Minibinder variants against a Herbiconiux nuclear transport factor 2 family protein

The starting design was a 68-residue minibinder that laid its first and third helices against a largely helical surface of the target, a nuclear transport factor 2 family protein from Herbiconiux.

Starting design: PLDPFFFQFVLSIAEDEDFKEFVEEFEEEVKDKDLDELDEEEREFLEELHEYIKEYRRRFRRRRRRRR

Target: MSNLPLVERFWAANATGDVDTLKAVLAPDVEWTVVGRTVPIAKTYHGQDEFFGELIATLIASFTPGTVQMTVTGMFEDLERSTVVTQVHERAESITGATFDNDIVTVMTIADGRIVASAEYMDLLEVSRSIPTPE

Predicted starting complex, target first:
Amino acid sequence: MSNLPLVERFWAANATGDVDTLKAVLAPDVEWTVVGRTVPIAKTYHGQDEFFGELIATLIASFTPGTVQMTVTGMFEDLERSTVVTQVHERAESITGATFDNDIVTVMTIADGRIVASAEYMDLLEVSRSIPTPE
Amino acid sequence: PLDPFFFQFVLSIAEDEDFKEFVEEFEEEVKDKDLDELDEEEREFLEELHEYIKEYRRRFRRRRRRRR
Repeated sequence: MSNLPLVERFWAANATGDVDTLKAVLAPDVEWTVVGRTVPIAKTYHGQDEFFGELIATLIASFTPGTVQMTVTGMFEDLERSTVVTQVHERAESITGATFDNDIVTVMTIADGRIVASAEYMDLLEVSRSIPTPE
Repeated sequence: PLDPFFFQFVLSIAEDEDFKEFVEEFEEEVKDKDLDELDEEEREFLEELHEYIKEYRRRFRRRRRRRR
């Protein structure tokens, strides 16, 4: 059974701010990783509370409302691993004055009809310029 | 058009029903506008919502530290 429709619903919900759908497609104990070692947001967020309360809150606070543009540019799956890879282009204007312009790949693992893990790969230099460290 | 995720996230974390209603009304007034079409008062309220999200994050981090 393909997992593409589930992940398509995730990205459609993300594009429209449908938080209820995001909560429904993510496992309550989802493990979301921003991959890397060189910026503060590059870590694993455990469960929906950390995902929304720490990662998403930081991202939304860092960008000027109305400037975020996100486009899914590709998606494919590995059925044996229950894995969906999504390619995304995202452009946004940061409150720091930098333009965030990034090509992002997510590798999502699905179990029991929900996204249980996501590893997000991106240009972290863009992150360092665009996402300020909390005071 | 302004980013609907921004407003929906604010509504998802807000607890005060009067504040939520005000945010919903504001969103309806500005949802079809581009950023450069907002007047000064509208831009100031967006900045207040931005600060609301930042304060939410600070409180979230303090609660996580206390619960360990």

On the binder's first helix, Phe5, Phe6 and Phe9 gathered around target Ile60. The third helix ran along target Gly53, Ala57 and Ala61, with binder His50 hydrogen bonding to the target backbone and binder Arg58 and Arg64 forming salt bridges to target Glu135 and Glu50, respectively. All structures and binding effects here were computed, and only experiments could confirm them.

Replacements always refer to the binder. Each variant was built on and compared with the reference, meaning the best design up to that point.

1. Asp3Ser and Leu35Val changed two loop residues: Asp3 had grazed target Gly66 and Val68, and Leu35 had rested on target Thr64. Predicted binding was about the same, and the starting design remained the reference. Both new side chains only skimmed the target, while binder Leu2 gained contact with target Pro65, suggesting an even trade at the interface edge.

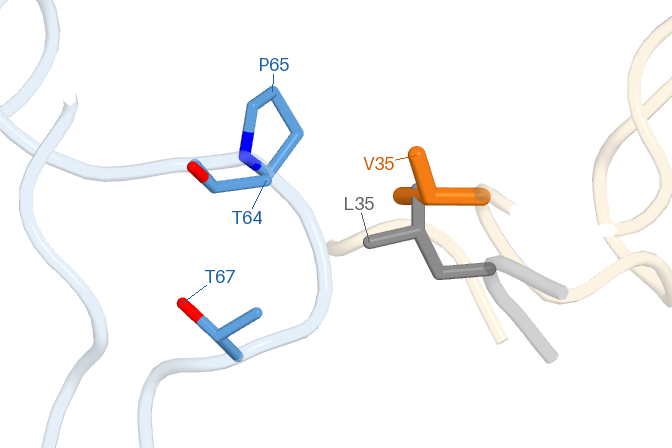
Leu35Val is shown with the old side chain in gray, the new one in orange, and target Thr64, Pro65 and Thr67 in blue. The close-ups each come from a single predicted structure, whose polar contacts are dashed; the text counts only contacts that most of the models share.

2. Phe9Tyr added a hydroxyl to a first-helix ring lying against target Ile56, Ala57 and Ile60. The replacement was predicted to be helpful, and the variant became the reference. Tyr9 kept those contacts and hydrogen bonded to the backbone of target Phe52. That bond probably outweighed the loss of packing between binder Tyr56 and target Gly53 and Ala57.

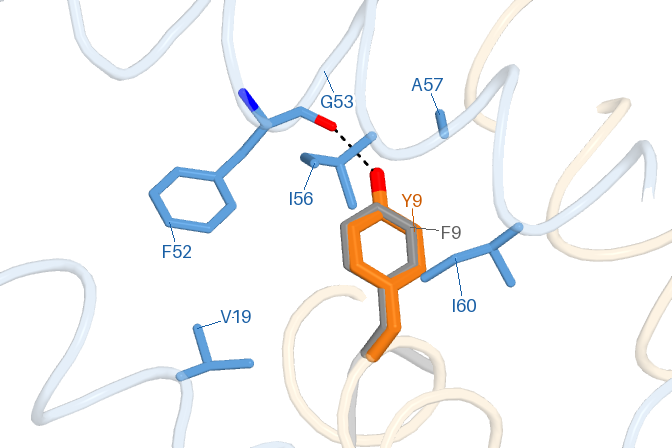
Phe9Tyr is shown with target Phe52, Ile56, Ala57 and Ile60.

3. Tyr9Arg exchanged that ring, with its packing and backbone bond, for a flexible, positively charged side chain. Predicted binding was far weaker, so Tyr9 stayed. The binder could not be placed reliably, plausibly because a charge was a poor match for the nonpolar patch around target Ile56 and Ile60.

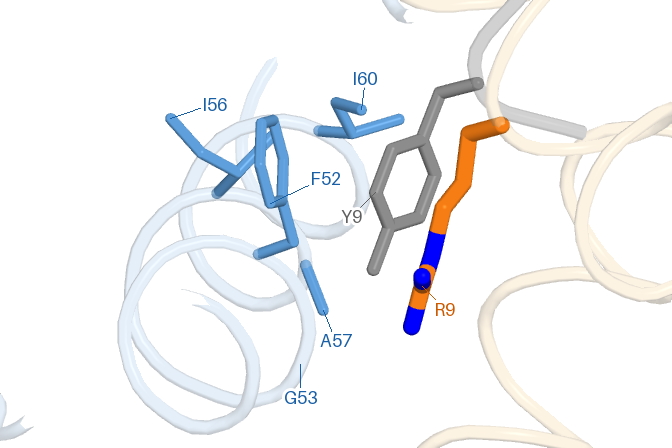
Tyr9Arg appears beside target Phe52, Ile56 and Ile60.

4. Phe5Tyr and Arg57Trp altered both contact helices. Phe5 had touched target Asn14, Gly17, Leu22 and Ile60, while Arg57 had met target Ala57 and Pro134 and hydrogen bonded to target Thr58. The pair was predicted to be very harmful and was dropped. No dependable bound arrangement emerged, leaving the fault of either replacement unresolved.

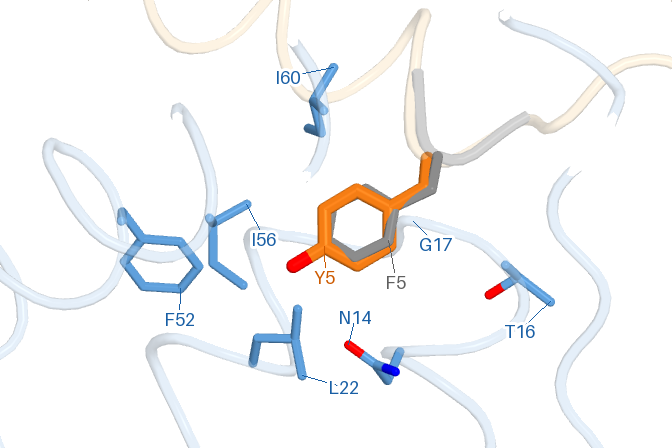
Phe5Tyr is drawn among target Asn14, Gly17, Leu22 and Ile60.

5. Leu2Met and Leu35Tyr replaced two loop leucines, the first brushing target Pro65 and Gly66, the second lying on target Thr64. Predicted binding was stronger, and both entered the reference. Met2 settled against target Pro65, and Tyr35 stayed on target Thr64. Fuller coverage of this target loop may have helped, though the two effects were not separated.

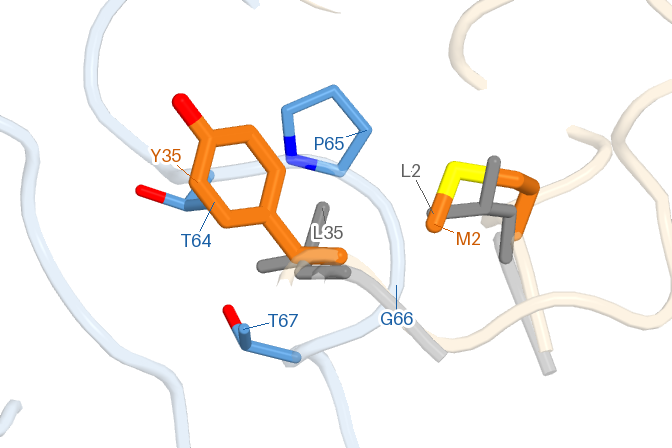
Leu35Tyr and Leu2Met are shown with target Thr64, Pro65 and Gly66.

6. Tyr9Phe removed the hydroxyl bonded to target Phe52, and Tyr35Glu replaced the ring on target Thr64 with an acid. Together they were predicted to be very harmful, and neither was kept. Both positions still packed, but the backbone bond disappeared, as did the contact of binder Lys54 with target Ala61. Variant 2 suggested that the missing hydroxyl explained at least part of the decline.

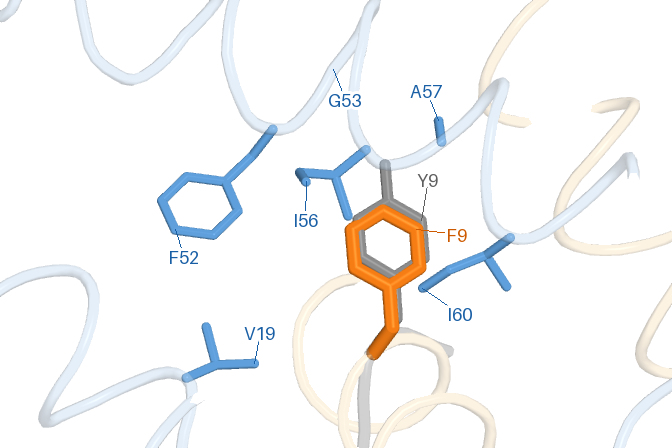
Tyr9Phe appears with target Phe52, Ile56, Ala57 and Ile60.

7. Phe5Leu shrank a first-helix side chain touching target Asn14, Gly17, Leu22, Ile56 and Ile60. It was predicted to be harmless but no improvement, so Phe5 stayed. Leu5 reached only target Gly17 and Ile60, which suggested that nonpolar contact with these two was sufficient.

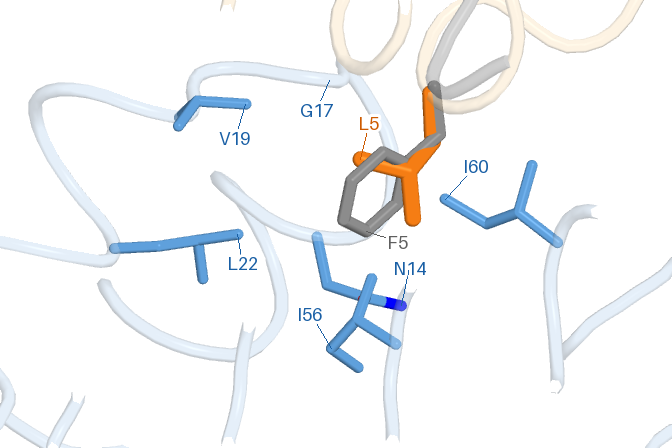
Phe5Leu is drawn with target Asn14, Gly17, Leu22 and Ile60.

8. Tyr9His, Arg57Phe and Arg58His replaced the residues hydrogen bonded to target Phe52 and Thr58 and the one paired with target Glu135. Predicted binding fell sharply, and the reference stood. The modelled placement was too uncertain to read contacts from. A smaller, more polar ring at position 9 or the loss of two positive charges facing an acidic surface could have contributed.

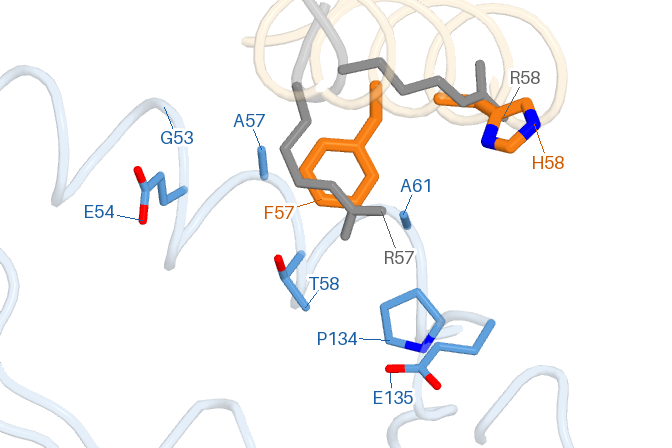
Arg57Phe and Arg58His are shown near target Ala57, Thr58, Pro134 and Glu135.

9. Ile53Trp enlarged a third-helix residue that sat on target Ala57. This was predicted to be very harmful, and Ile53 was retained. The binder had no convincing position on the target, perhaps because the bulky indole could not fit between closely packed helices.

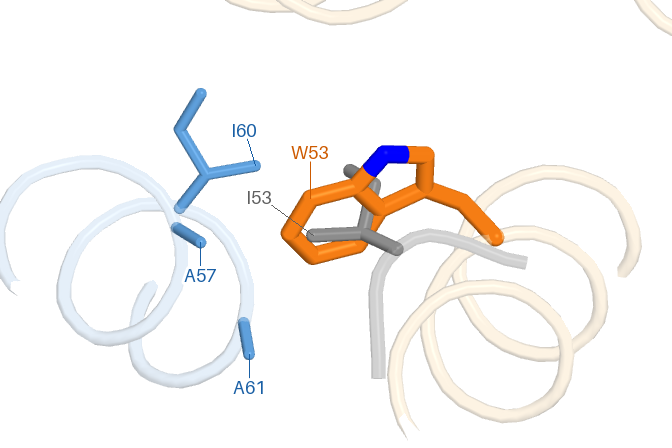
Ile53Trp appears opposite target Ala57, Ile60 and Ala61.

10. His50Leu, Ile53Met and Lys54Trp reworked the third helix. His50 had touched target Pro65 and bonded to the backbone of target Ala61, while Ile53 and Lys54 had met target Ala57 and Ala61, respectively. Predicted binding was weaker, and the variant was set aside. Packing spread to target Ile95, Pro132 and Pro134, and Trp54 took over the backbone bond, but binder Arg58 lost its salt bridge. The wider contact apparently did not repay the disturbance.

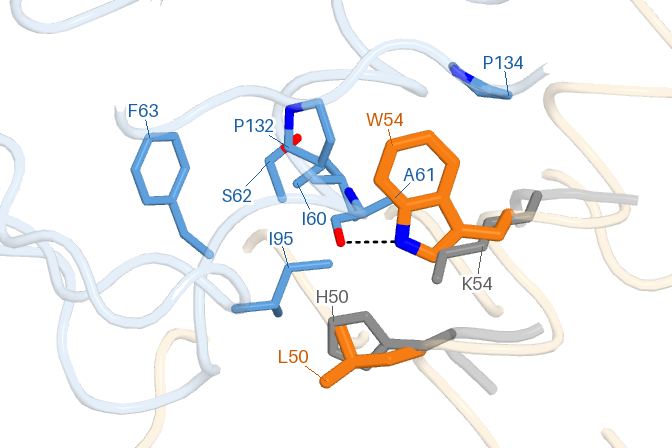
His50Leu and Lys54Trp are drawn with target Ala61, Ile95, Pro132 and Pro134.

11. Phe5Leu and Tyr9Phe changed two rings around target Ile60, and Phe60Arg replaced a third-helix ring on target Asp49, Glu50 and Gly53. The combination was predicted to be very harmful and was discarded. Arg60 formed salt bridges with target Asp49 and Glu54, but the bond to target Phe52 vanished and binder Ile53 and Lys54 lost their packing. Since Phe5Leu alone had been tolerated, the other two were likelier causes.

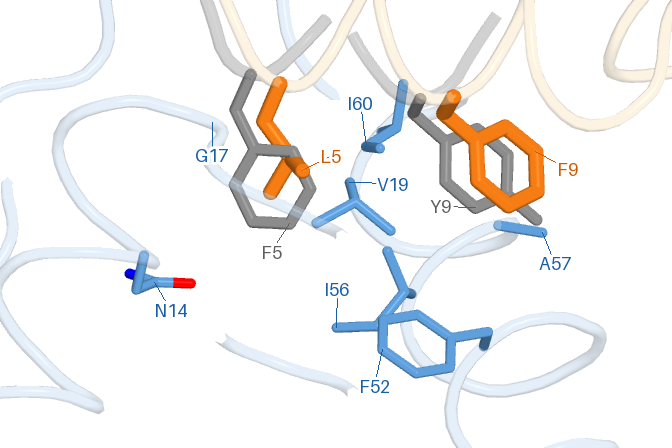
Phe5Leu and Tyr9Phe are shown with target Gly17, Phe52, Ile56 and Ile60.

12. His50Tyr and Arg57Leu replaced third-helix residues hydrogen bonded to target Ala61 and Thr58, respectively. Predicted binding hardly moved, and the reference was unchanged. Tyr50 bonded to the backbone of target Phe63, Leu57 lay against target Glu54, Ala57 and Thr58, and binder Arg61 picked up the bond to target Thr58. The new interactions seemed to balance the old.

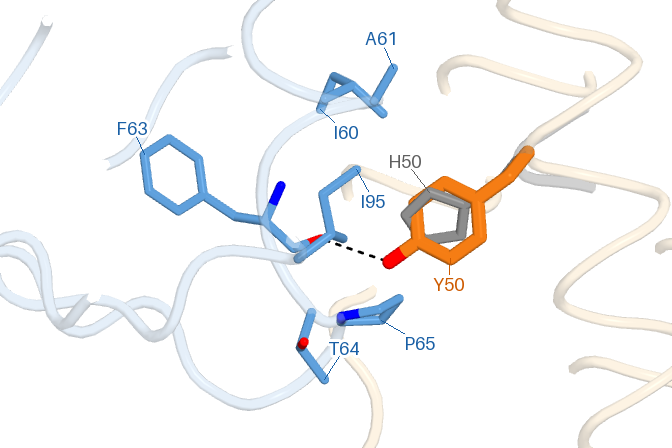
His50Tyr appears beside target Ala61, Phe63, Pro65 and Ile95.

13. Gln8Asn, Leu46Ile and Arg57Leu came together. On the first helix, Gln8 had touched target Gly17; on the third, Leu46 had just reached target Pro65, and Arg57 had contacted target Ala57, Thr58 and Pro134. The set was predicted to be helpful and became the reference. Asn8 hydrogen bonded to the backbone of target Thr16 and Gly17, Ile46 sat more fully on target Pro65, and Leu57 packed as in variant 12. The new bonds and closer packing were both plausible contributors.

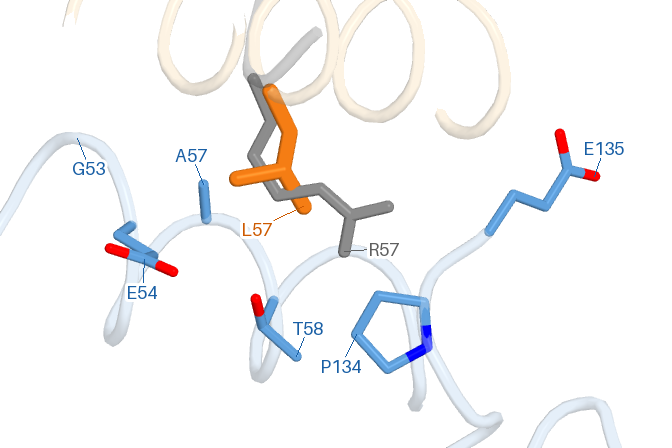
Arg57Leu is drawn with target Glu54, Ala57, Thr58 and Pro134.

14. Pro1Gly, Tyr35Leu and Leu57Glu changed residues that had, in turn, grazed target Gly66, covered target Thr64, and lain across target Glu54, Ala57 and Thr58. Weaker predicted binding left the reference in place. Gly1 and Leu35 kept similar contacts, but Glu57 held only target Ala57, and binder Arg61 lost its salt bridge to target Glu54. Those losses or the removal of the Tyr35 ring may have been responsible.

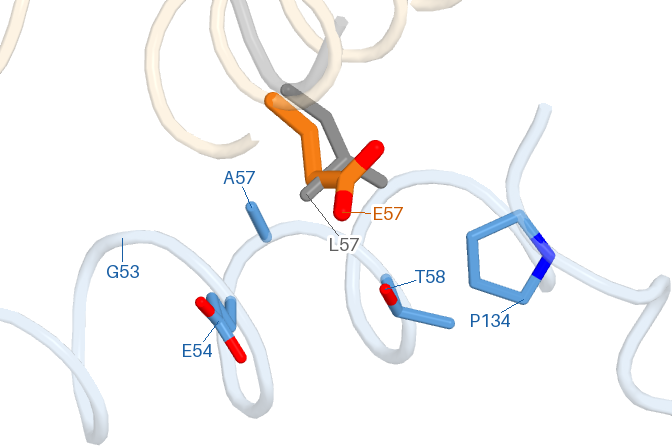
Leu57Glu is shown near target Glu54, Ala57 and Thr58.

15. Ser12Glu, Ile53Val and Leu57Glu replaced a first-helix serine with no lasting contact, the isoleucine on target Ala57 and Ala61, and the same leucine as in variant 14. Predicted binding was stronger, and all three were carried forward. Glu12 touched target Val19 and formed a salt bridge with target Lys23, despite the nearby negative charge of target Asp20. Val53 added contact with target Ile60. Glu57 again held only target Ala57, so the gain more likely came from the other replacements.

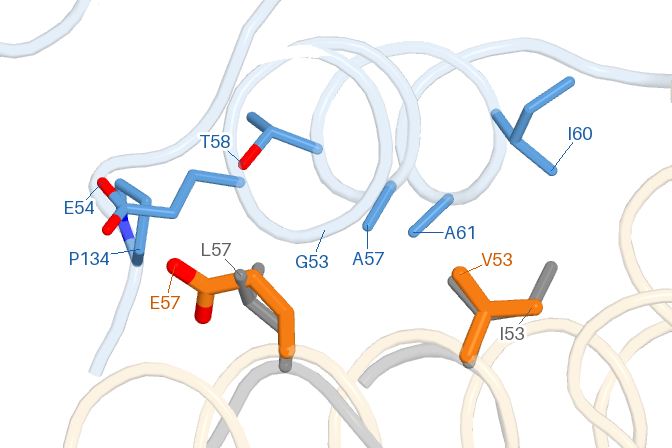
Leu57Glu and Ile53Val appear with target Glu54, Ala57, Ile60 and Ala61.

16. Tyr9Glu put an acid in place of the ring bonded to target Phe52, and Arg58Met replaced a residue by then only brushing target Glu135. The pair was predicted to be very harmful and was not adopted. Glu9 touched only target Ile60, Met58 made no stable contact, and binder Glu12 lost its salt bridge. As in variant 3, a charge probably suited this nonpolar patch poorly.

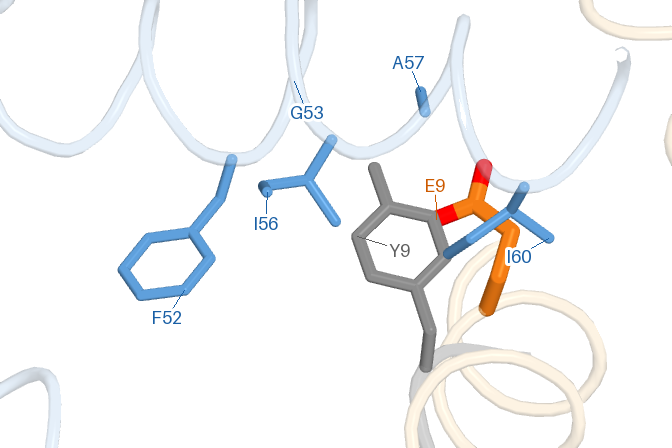
Tyr9Glu is drawn beside target Phe52, Ile56, Ala57 and Ile60.

17. Phe6Lys and Phe60Met removed two rings, one on target Ile60 and Pro65, the other spanning target Asp49, Glu50, Gly53 and Glu54. Predicted binding was much weaker, so both rings stayed. Lys6 kept the same neighbors and added a backbone bond, but Met60 reached only target Gly53, and binder His50 lost its bond to target Phe63. Reduced packing and a partly buried charge were both possible causes.

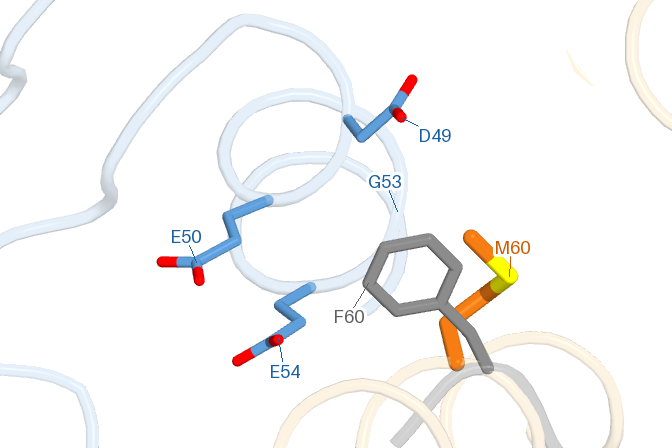
Phe60Met is shown with target Asp49, Glu50, Gly53 and Glu54.

18. Lys33Phe, in a loop, accompanied Lys54Ala and Arg65Gly in the third helix. Of the old residues, only Lys54 had made steady contact, with target Ala61. The replacements were predicted to be very harmful and were dropped. No trustworthy complex was obtained, so contacts offered little explanation. Glycine may have destabilized the helix, or losing three positive charges may have reduced attraction to the acidic target.

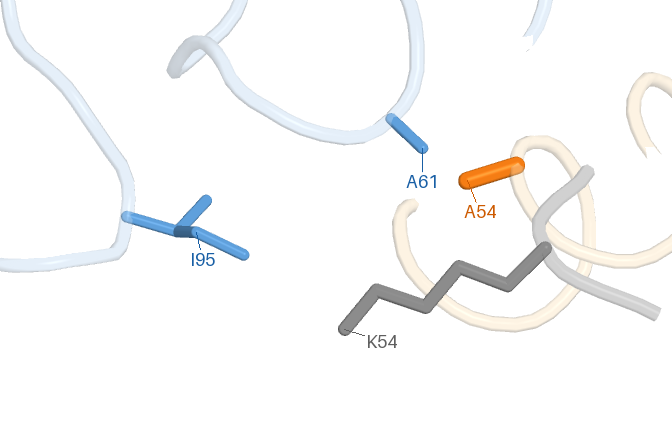
Lys54Ala, laid onto the earlier design's pose, appears with target Ala61 and Ile95.

19. Phe5Tyr, Phe6Leu and Arg58Ile changed two rings flanking target Ile60, which had also reached target Leu22 and Pro65, respectively, and the arginine skimming target Glu135. Predicted binding was weaker, and the reference held. Tyr5 hydrogen bonded to target Asn14 but left target Leu22, Leu6 lost target Pro65, and Ile58 found no steady partner. The added bond apparently did not offset the lost packing.

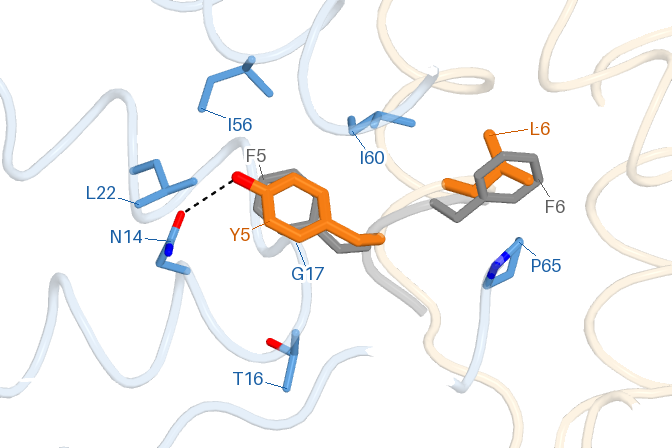
Phe5Tyr and Phe6Leu are drawn with target Asn14, Leu22, Ile60 and Pro65.

Variant 15 was the best design overall, with far stronger predicted binding than the start and a confidently modelled interface. It carried Leu2Met, Gln8Asn, Phe9Tyr, Ser12Glu, Leu35Tyr, Leu46Ile, Ile53Val and Arg57Glu.

Final design: PMDPFFFNYVLEIAEDEDFKEFVEEFEEEVKDKDYDELDEEEREFIEELHEYVKEYERRFRRRRRRRR

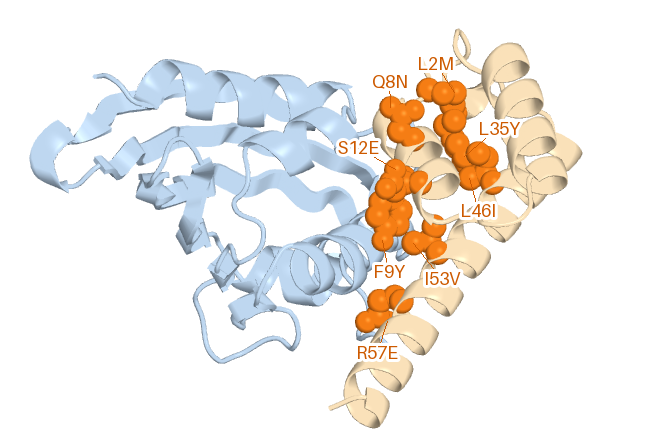
The final complex is shown with the target in pale blue, the binder in pale orange, and side chains that differ from the start as orange spheres.

The predictions favored a nonpolar cluster from binder positions 5, 6 and 9 around target Ile60. The clearest preference was tyrosine at 9, which combined ring packing with a bond to the target backbone. Position 5 accepted phenylalanine or leucine. Phenylalanine at 6 and 60 also appeared preferable, although neither was replaced alone. Position 53, facing target Ala57, suited a compact branched side chain such as valine or isoleucine.

Around that core, the predictions favored several binder residues that arrived in groups: Met2, Tyr35 and Ile46 over target Thr64 and Pro65, Asn8 against the backbone of target Thr16 and Gly17, and Glu12 beside target Lys23. Binder position 50 tolerated histidine or tyrosine, each bonding to the target backbone, and position 57 accommodated arginine, leucine or glutamate in suitable company.

The predictions most directly disfavored a charge at binder position 9 and tryptophan at 53. Variants with tyrosine at 5, an aromatic ring at 57 or several positive charges removed also fared poorly, though always with other changes present. Extra hydrogen bonds or salt bridges did not rescue predicted binding in variants that gave up core packing.